# Mutating a nanobody against a Sneathiella chungangensis monooxygenase

Target monooxygenase: MQPTLALFSFPYAGPWRKEMTNSHIDLAQDIAKEEGILWKLWLENEEEQTAGGVYLFEDSQSADQYCDKHKQRMLAMGYRDIEIRTFSINVSLSRITNADPEMLKRITPVFA

Starting nanobody (numbered sequentially along the chain): EVQLVESGGGLVQAGGSLRLSCVASGIILGDNLLAWYRQPPGNERDWVATILKKSTRYADSVKGRFTVSRDNAKNTLYLQMNSLEPEDTATYYCWDVDNRIWGQGTLVTVSS

Backbone model:
Amino acid sequence: MQPTLALFSFPYAGPWRKEMTNSHIDLAQDIAKEEGILWKLWLENEEEQTAGGVYLFEDSQSADQYCDKHKQRMLAMGYRDIEIRTFSINVSLSRITNADPEMLKRITPVFA
Amino acid sequence: EVQLVESGGGLVQAGGSLRLSCVASGIILGDNLLAWYRQPPGNERDWVATILKKSTRYADSVKGRFTVSRDNAKNTLYLQMNSLEPEDTATYYCWDVDNRIWGQGTLVTVSS
Repeated sequence: MQPTLALFSFPYAGPWRKEMTNSHIDLAQDIAKEEGILWKLWLENEEEQTAGGVYLFEDSQSADQYCDKHKQRMLAMGYRDIEIRTFSINVSLSRITNADPEMLKRITPVFA
Repeated sequence: EVQLVESGGGLVQAGGSLRLSCVASGIILGDNLLAWYRQPPGNERDWVATILKKSTRYADSVKGRFTVSRDNAKNTLYLQMNSLEPEDTATYYCWDVDNRIWGQGTLVTVSS
């Protein structure tokens, strides 16, 4: 199965950085229990008043199931205008640009 | 049989308070993502408040006046509504977002 990446983007008025972390810990812990997600990057852009997420899934079926579920959960948490796009990863081109498929399944922890 | 049953609605004067309850049977609410929605007469269902574990979120129109909480020992979700306004008049529904189960609704009427 081909790795699938999902991009979420939505308007977001804050809070940012540490305060964003503090207000989303419960959601992050809940998301970490999802079997189909390999990892998620939490995204913030205060300048454009936008937040989002990059999710890596093992396959497109896992991505489709989760994206539908997560959209409903985000709407129930008050988010609006949620844009979701899914992509299959071109592994051959990604290797040329130093994105090893096995590395794509793992992200080295980075201190905040 | 799995169901959510709301109660506590009624007629109240502006400035008053009500406490809504949503009792679950046939299912354990636990740490599920749970929400309150409301449907004003002749309008669509609008999001009011959400609880996930300890985290709560509120629509701007009710923030500071409404409080969502849960009592797992009683398998019950609550909505405390203070400083009620005529614009709060609606049928209020509880929603187990993860299991996609709605309650039957309880009517709240706020008079001038």

All structures and binding effects here are computed estimates, untested by experiment.

## Step 1: Arginine in place of Lys54, threonine in place of Ser55, tryptophan in place of Val97

In CDR2, Lys54 and Ser55 hydrogen-bonded to the target's Asp26. In CDR3, Val97 rested against target residues Gln72, Arg73 and Ala76.

With these mutations, predicted binding went up, and this became the working design. The Asp26 bonds persisted, while Trp97 lay against the target's Lys69, Gln72 and Arg73 and hydrogen-bonded to the Lys69 backbone. A broad ring suits such long side chains, though the gain belongs to all three mutations together.

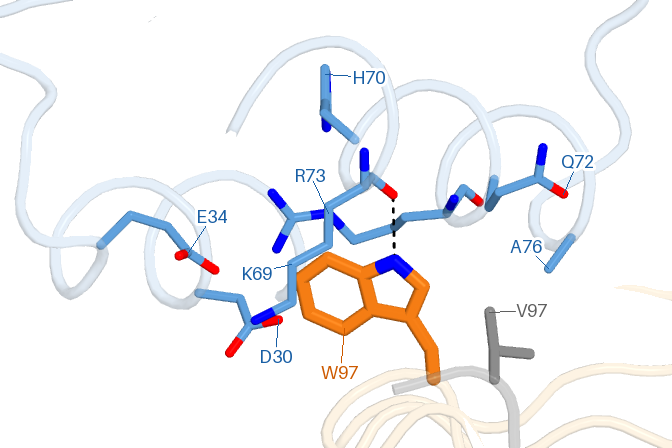
Tryptophan in place of Val97 near target Lys69, Gln72 and Arg73, with the old side chain gray, the new orange and target residues blue. Throughout, dashed lines are the polar contacts of just the one model drawn; the text goes by what most predictions agree on, which may be fewer bonds.

## Step 2: Valine in place of Thr50, phenylalanine in place of Arg57, aspartate in place of Trp97

In CDR2, Thr50 hydrogen-bonded to the target's Ala76 backbone, and Arg57 to its Tyr79 and the backbones of Ser23 and Met77. Trp97 covered target Lys69, Gln72 and Arg73.

The predicted effect was much weaker binding. No reliable complex emerged, perhaps because two hydrogen-bonding side chains and a large ring disappeared together.

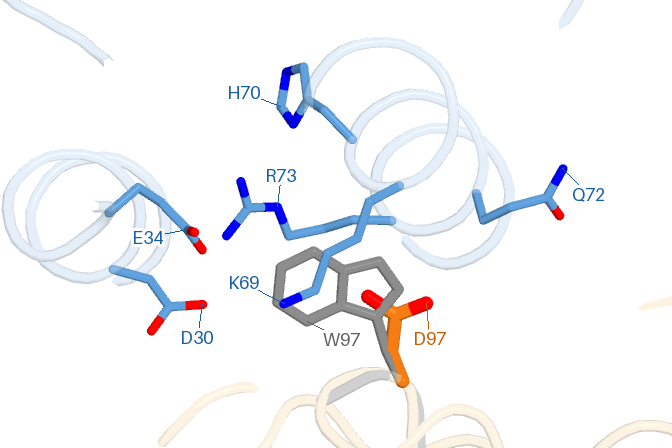
Aspartate in place of Trp97, overlaid on the earlier pose near target Lys69, Gln72 and Arg73.

## Step 3: Aspartate in place of Thr50, serine in place of Thr55, lysine in place of Arg57

Thr50 touched the target's Ala76, Thr55 held its Asp26, and Arg57 bridged its Ser23, Met77 and Tyr79.

These mutations rendered the binder far less sticky in the prediction, leaving its placement uncertain. Serine had worked at 55 originally, so suspicion falls on burying a charge at 50 or losing arginine's branched hydrogen-bonding tip.

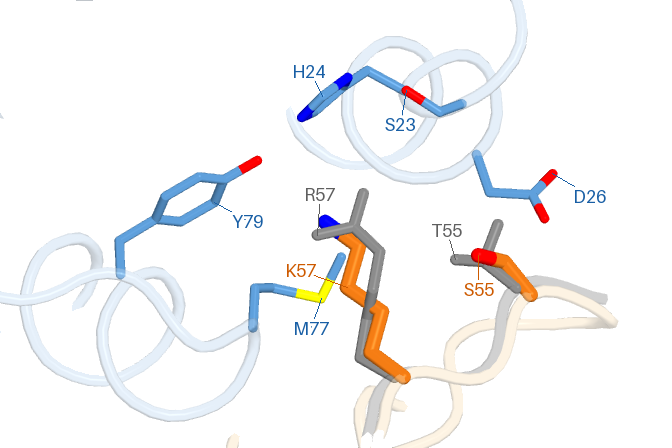
Lysine in place of Arg57 and serine in place of Thr55, overlaid on the earlier pose near target Ser23, Asp26 and Tyr79.

## Step 4: Lysine in place of Arg54, valine in place of Trp95

Arg54's backbone bonded to the target's Asp26, and Trp95 in CDR3 leaned on its Gln72 and Ala76.

For predicted binding, the pair was highly detrimental. Lys54 kept the backbone bond, but Val95 made no consistent contact, and Trp97 lost the target's Lys69. Trp95 may both fill space and support its neighbor.

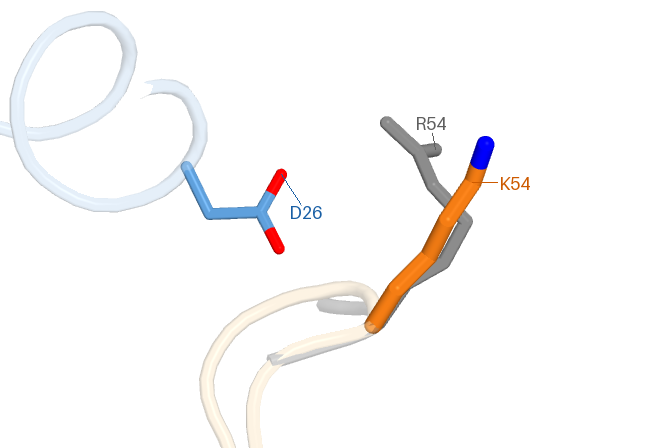
Lysine in place of Arg54 beside target Asp26.

## Step 5: Aspartate in place of Leu33, lysine in place of Leu52

Leu33 in CDR1 touched the target's Arg73 and Met77, while Leu52 in CDR2 nestled against its Asp26, Leu27 and Asp30.

The computed verdict was strongly unfavorable, with no dependable pose. Although opposite charges were nearby, charged side chains probably sat poorly against the target's greasy Leu27 and Met77.

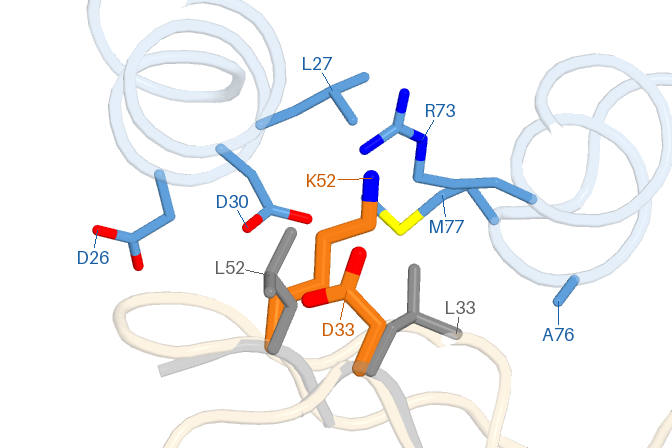
Lysine in place of Leu52 and aspartate in place of Leu33, overlaid on the earlier pose near target Leu27 and Met77.

## Step 6: Phenylalanine in place of Leu52 and Trp97, lysine in place of Arg54

Leu52 and Arg54 both met the target's Asp26, and Trp97 bonded to its Lys69 backbone.

Modeled binding went down sharply. Phe52 kept target Leu27 and Asp30 but lost Asp26, and Phe97 lost Lys69. Phenylalanine lacks tryptophan's ring NH and may fit a leucine site poorly.

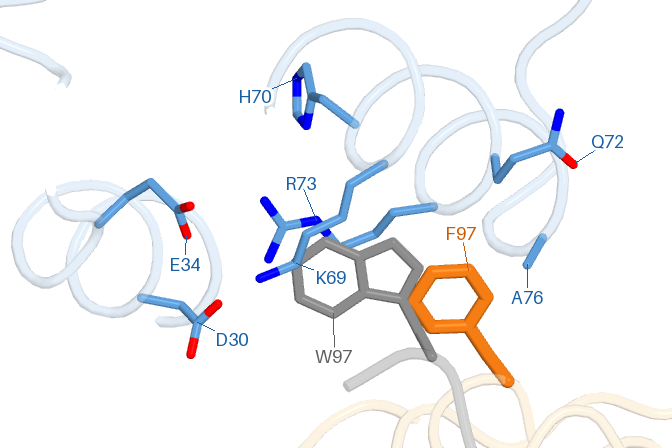
Phenylalanine in place of Trp97 near target Lys69, Gln72 and Arg73.

## Step 7: Glycine in place of Arg54, phenylalanine in place of Asp98, lysine in place of Arg100

Arg54 bonded to the target's Asp26. In CDR3, Asp98 sat near the like-charged target Asp30, and Arg100 formed a salt bridge with target Asp68 and touched Lys69.

The expected effect was far weaker binding, and the binder found no convincing position. Glycine may have loosened CDR2, but the contacts do not identify a cause.

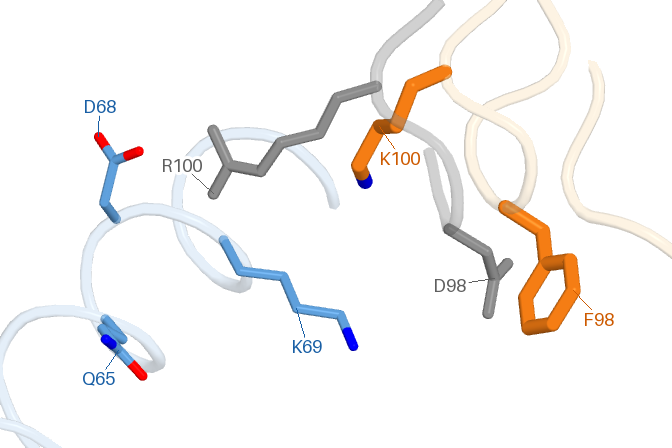
Lysine in place of Arg100 and phenylalanine in place of Asp98 near target Asp68 and Lys69.

## Step 8: Proline in place of Ile28, glutamine in place of Arg100

Ile28 in CDR1 had no lasting target contact. Arg100 still paired with the target's Asp68.

These mutations made the binder stickier in the model and were carried forward. Gln100 gave up the salt bridge but stayed against target Lys69 and hydrogen-bonded to Gln72. The binder's Lys53 gained a salt bridge to target Asp30. A neutral amide may sit more comfortably beside a lysine, while any contribution from Pro28 was presumably indirect.

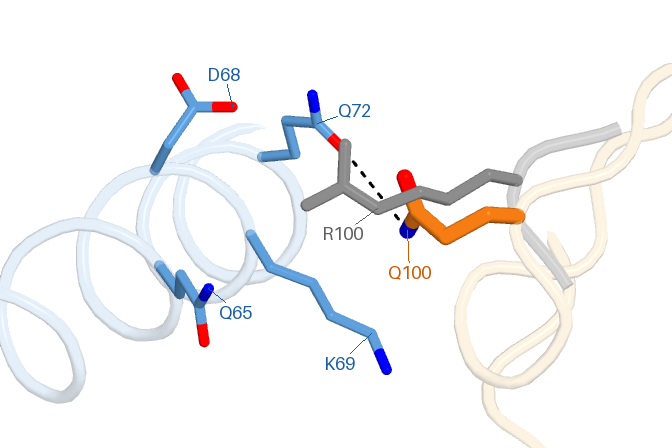
Glutamine in place of Arg100 near target Asp68, Lys69 and Gln72.

## Step 9: Tyrosine in place of Asp98, histidine in place of Asn99

Asp98 only grazed the target's Lys69, and Asn99 made no steady contact.

For predicted binding, this was beneficial, and both mutations joined the working design. Tyr98 bonded to target Lys69 through its own backbone, while His99 stayed off the interface. The binder's Lys53 lost its new salt bridge but also its unfavorable proximity to target Lys33. The loop may simply have settled better.

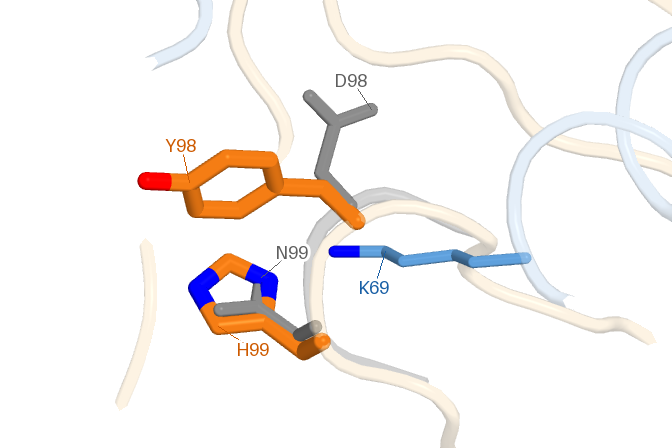
Tyrosine in place of Asp98 and histidine in place of Asn99 near target Lys69.

## Step 10: Leucine in place of Asn32, histidine in place of Thr50, arginine in place of Leu52

Asn32 in CDR1 brushed the target's Lys33, Thr50 bonded to its Ala76, and Leu52 lay against its Asp26, Leu27 and Asp30.

The predicted verdict was very unfavorable, with no trustworthy pose. Larger, polar side chains at 50 and 52 plausibly crowded the interface.

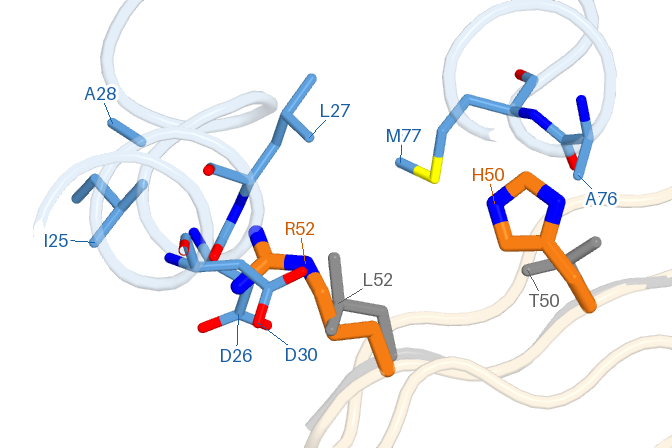
Arginine in place of Leu52 and histidine in place of Thr50, overlaid on the earlier pose near target Leu27 and Ala76.

## Step 11: Tyrosine in place of Thr50 and Leu52, serine in place of Arg57

These binder residues touched the target's Ala76, Leu27 and Met77, respectively, among others.

Computed binding fell steeply, and the docking became uncertain. Two rings probably needed too much room, while serine was likely too short to replace Arg57's bonds.

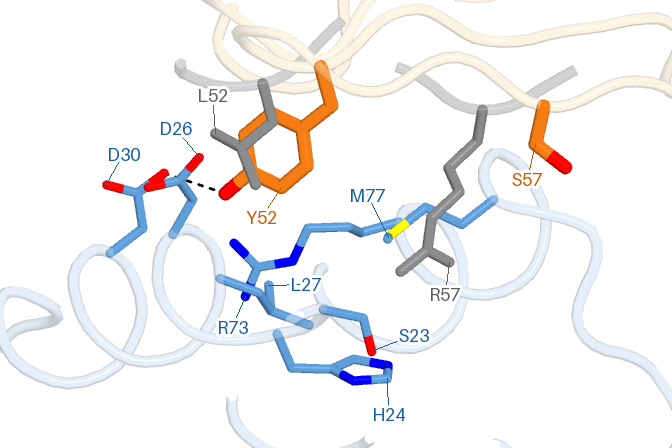
Tyrosine in place of Leu52 and serine in place of Arg57 near target Ser23, Leu27 and Met77.

## Step 12: Leucine in place of Trp97, tyrosine in place of Gln100

Both original residues contacted the target's Lys69 and Gln72.

The predicted effect was weaker binding. Leu97 still touched target Lys69 and Arg73, and Tyr100 hydrogen-bonded to target Asp68. That apparently did not repay the lost Gln72 contacts or the bonds to Lys69 from binder positions 97 and 98.

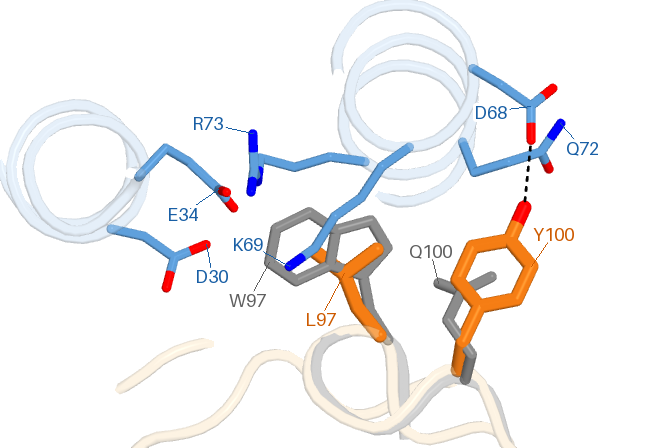
Leucine in place of Trp97 and tyrosine in place of Gln100 near target Asp68, Lys69 and Gln72.

## Step 13: Isoleucine in place of Leu52, glutamine in place of Arg57

Leu52 lay against the target's Asp26, Leu27 and Asp30, and Arg57 bonded to its Ser23, Met77 and Tyr79.

The pair left the binder much less sticky in the model. Ile52 kept leucine's contacts and added target Met77, but Gln57 touched Met77 without making any of arginine's hydrogen bonds. That loss is the likelier explanation.

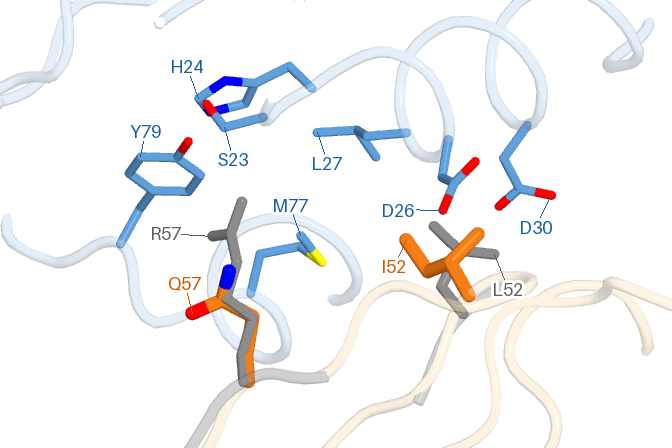
Isoleucine in place of Leu52 and glutamine in place of Arg57 near target Leu27, Met77 and Tyr79.

## Step 14: Valine in place of Thr50, asparagine in place of Trp97

Thr50 bonded to the target's Ala76 backbone, and Trp97 spanned its Lys69, Gln72 and Arg73.

For expected binding, this was severely detrimental. Val50 touched target Ala76 and Met77 but had no hydroxyl to bond with. Asn97 reached only target Arg73, bonding to its backbone. A new bond from the binder's Tyr37 to Ala76 seemingly could not compensate.

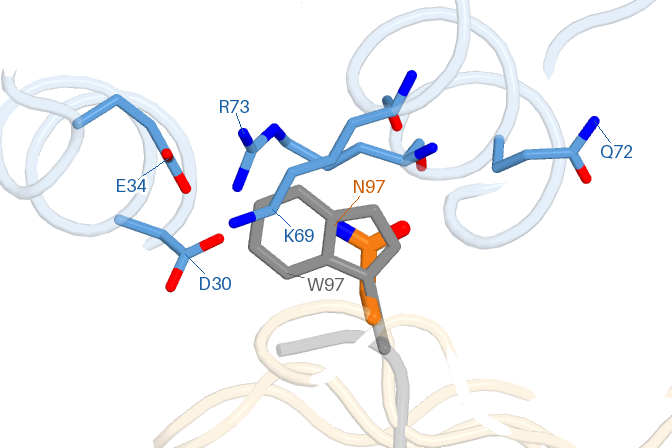
Asparagine in place of Trp97 near target Lys69, Gln72 and Arg73.

## Step 15: Phenylalanine in place of Trp97, aspartate in place of Tyr98, arginine in place of Gln100

Trp97 and Tyr98 hydrogen-bonded to the target's Lys69, and Gln100 to its Gln72.

The modeled verdict was unfavorable. Phe97 preserved the packing, but those hydrogen bonds vanished, Arg100 only skimmed target Lys69, and Asp98 approached the like-charged target Asp30. Packing alone seems insufficient here.

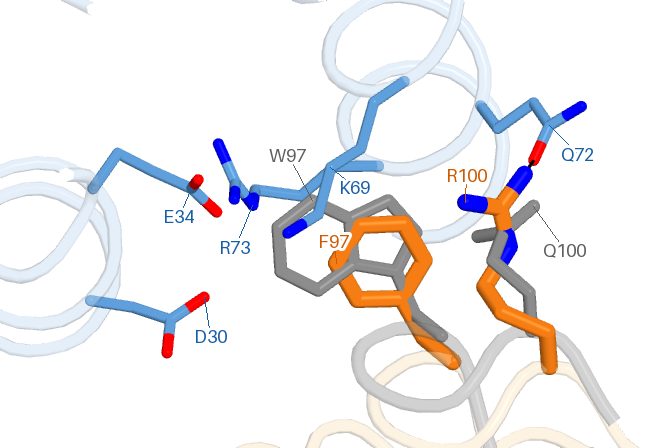
Phenylalanine in place of Trp97 and arginine in place of Gln100 near target Lys69 and Gln72.

## Step 16: Threonine in place of Leu52, valine in place of Lys53

Both CDR2 residues pressed against the target's Asp26, with Leu52 also reaching its Leu27 and Asp30.

Predicted binding dropped a long way, and no credible pose remained. Shorter side chains may have left a gap, and valine removed a positive charge beside an acidic patch.

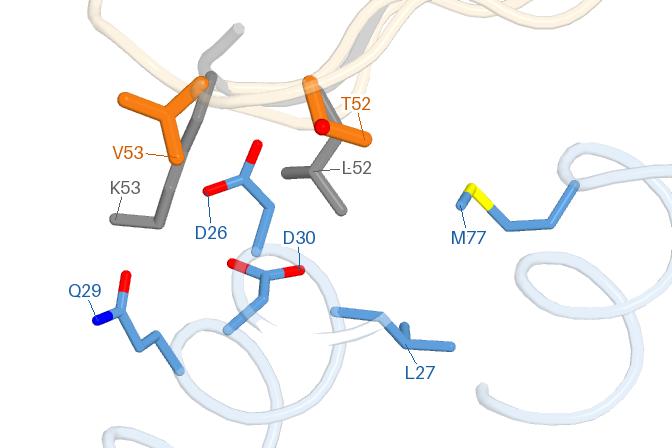
Threonine in place of Leu52 and valine in place of Lys53, overlaid on the earlier pose near target Asp26, Leu27 and Asp30.

## Step 17: Alanine in place of Leu33, histidine in place of Thr55

Leu33 touched the target's Arg73 and Met77, and Thr55 held its Asp26 through backbone and side-chain hydrogen bonds.

The computed effect was much weaker binding, without a well-defined complex. Alanine probably left a hollow, and histidine may not fit where a small hydroxyl did.

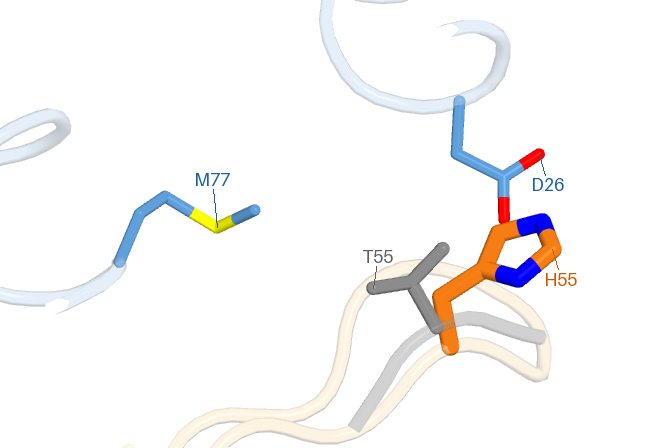
Histidine in place of Thr55, overlaid on the earlier pose near target Asp26 and Met77.

## What this target wants from a binder

The best design came from step 9 and carried the mutations of steps 1, 8 and 9. It had a confidently modeled interface and far better predicted binding than the start.

Final nanobody: EVQLVESGGGLVQAGGSLRLSCVASGIPLGDNLLAWYRQPPGNERDWVATILKRTTRYADSVKGRFTVSRDNAKNTLYLQMNSLEPEDTATYYCWDWYHQIWGQGTLVTVSS

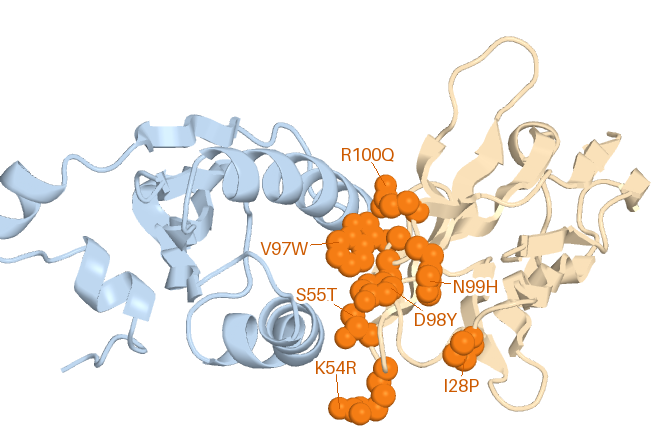
The final complex, with the target pale blue, the binder pale orange and side chains differing from the start as orange spheres.

Mutations always came in groups, so preferences at single positions are inferences.

Around the target's Asp26 and Leu27, the predictions favor leucine at binder position 52, positive side chains at 53 and 54, and a small hydroxyl at 55. Arg54 formed a salt bridge with Asp26 in the final model.

Around the target's Ala76 and Met77, they favor hydrophobic Leu33, the compact hydrogen-bonding Thr50, and Arg57, whose long side chain also reaches target Ser23 and Tyr79. The binder's framework Trp47 packed and hydrogen-bonded here too, but was never varied.

Along the target's Lys69, Gln72 and Arg73, they favor tryptophans at 95 and 97, tyrosine at 98 and neutral glutamine at 100.

The predictions argue against charges at 33, 50 or 52, bulky rings at 50, 52 or 55, shrinking either CDR3 tryptophan, and replacing Arg57.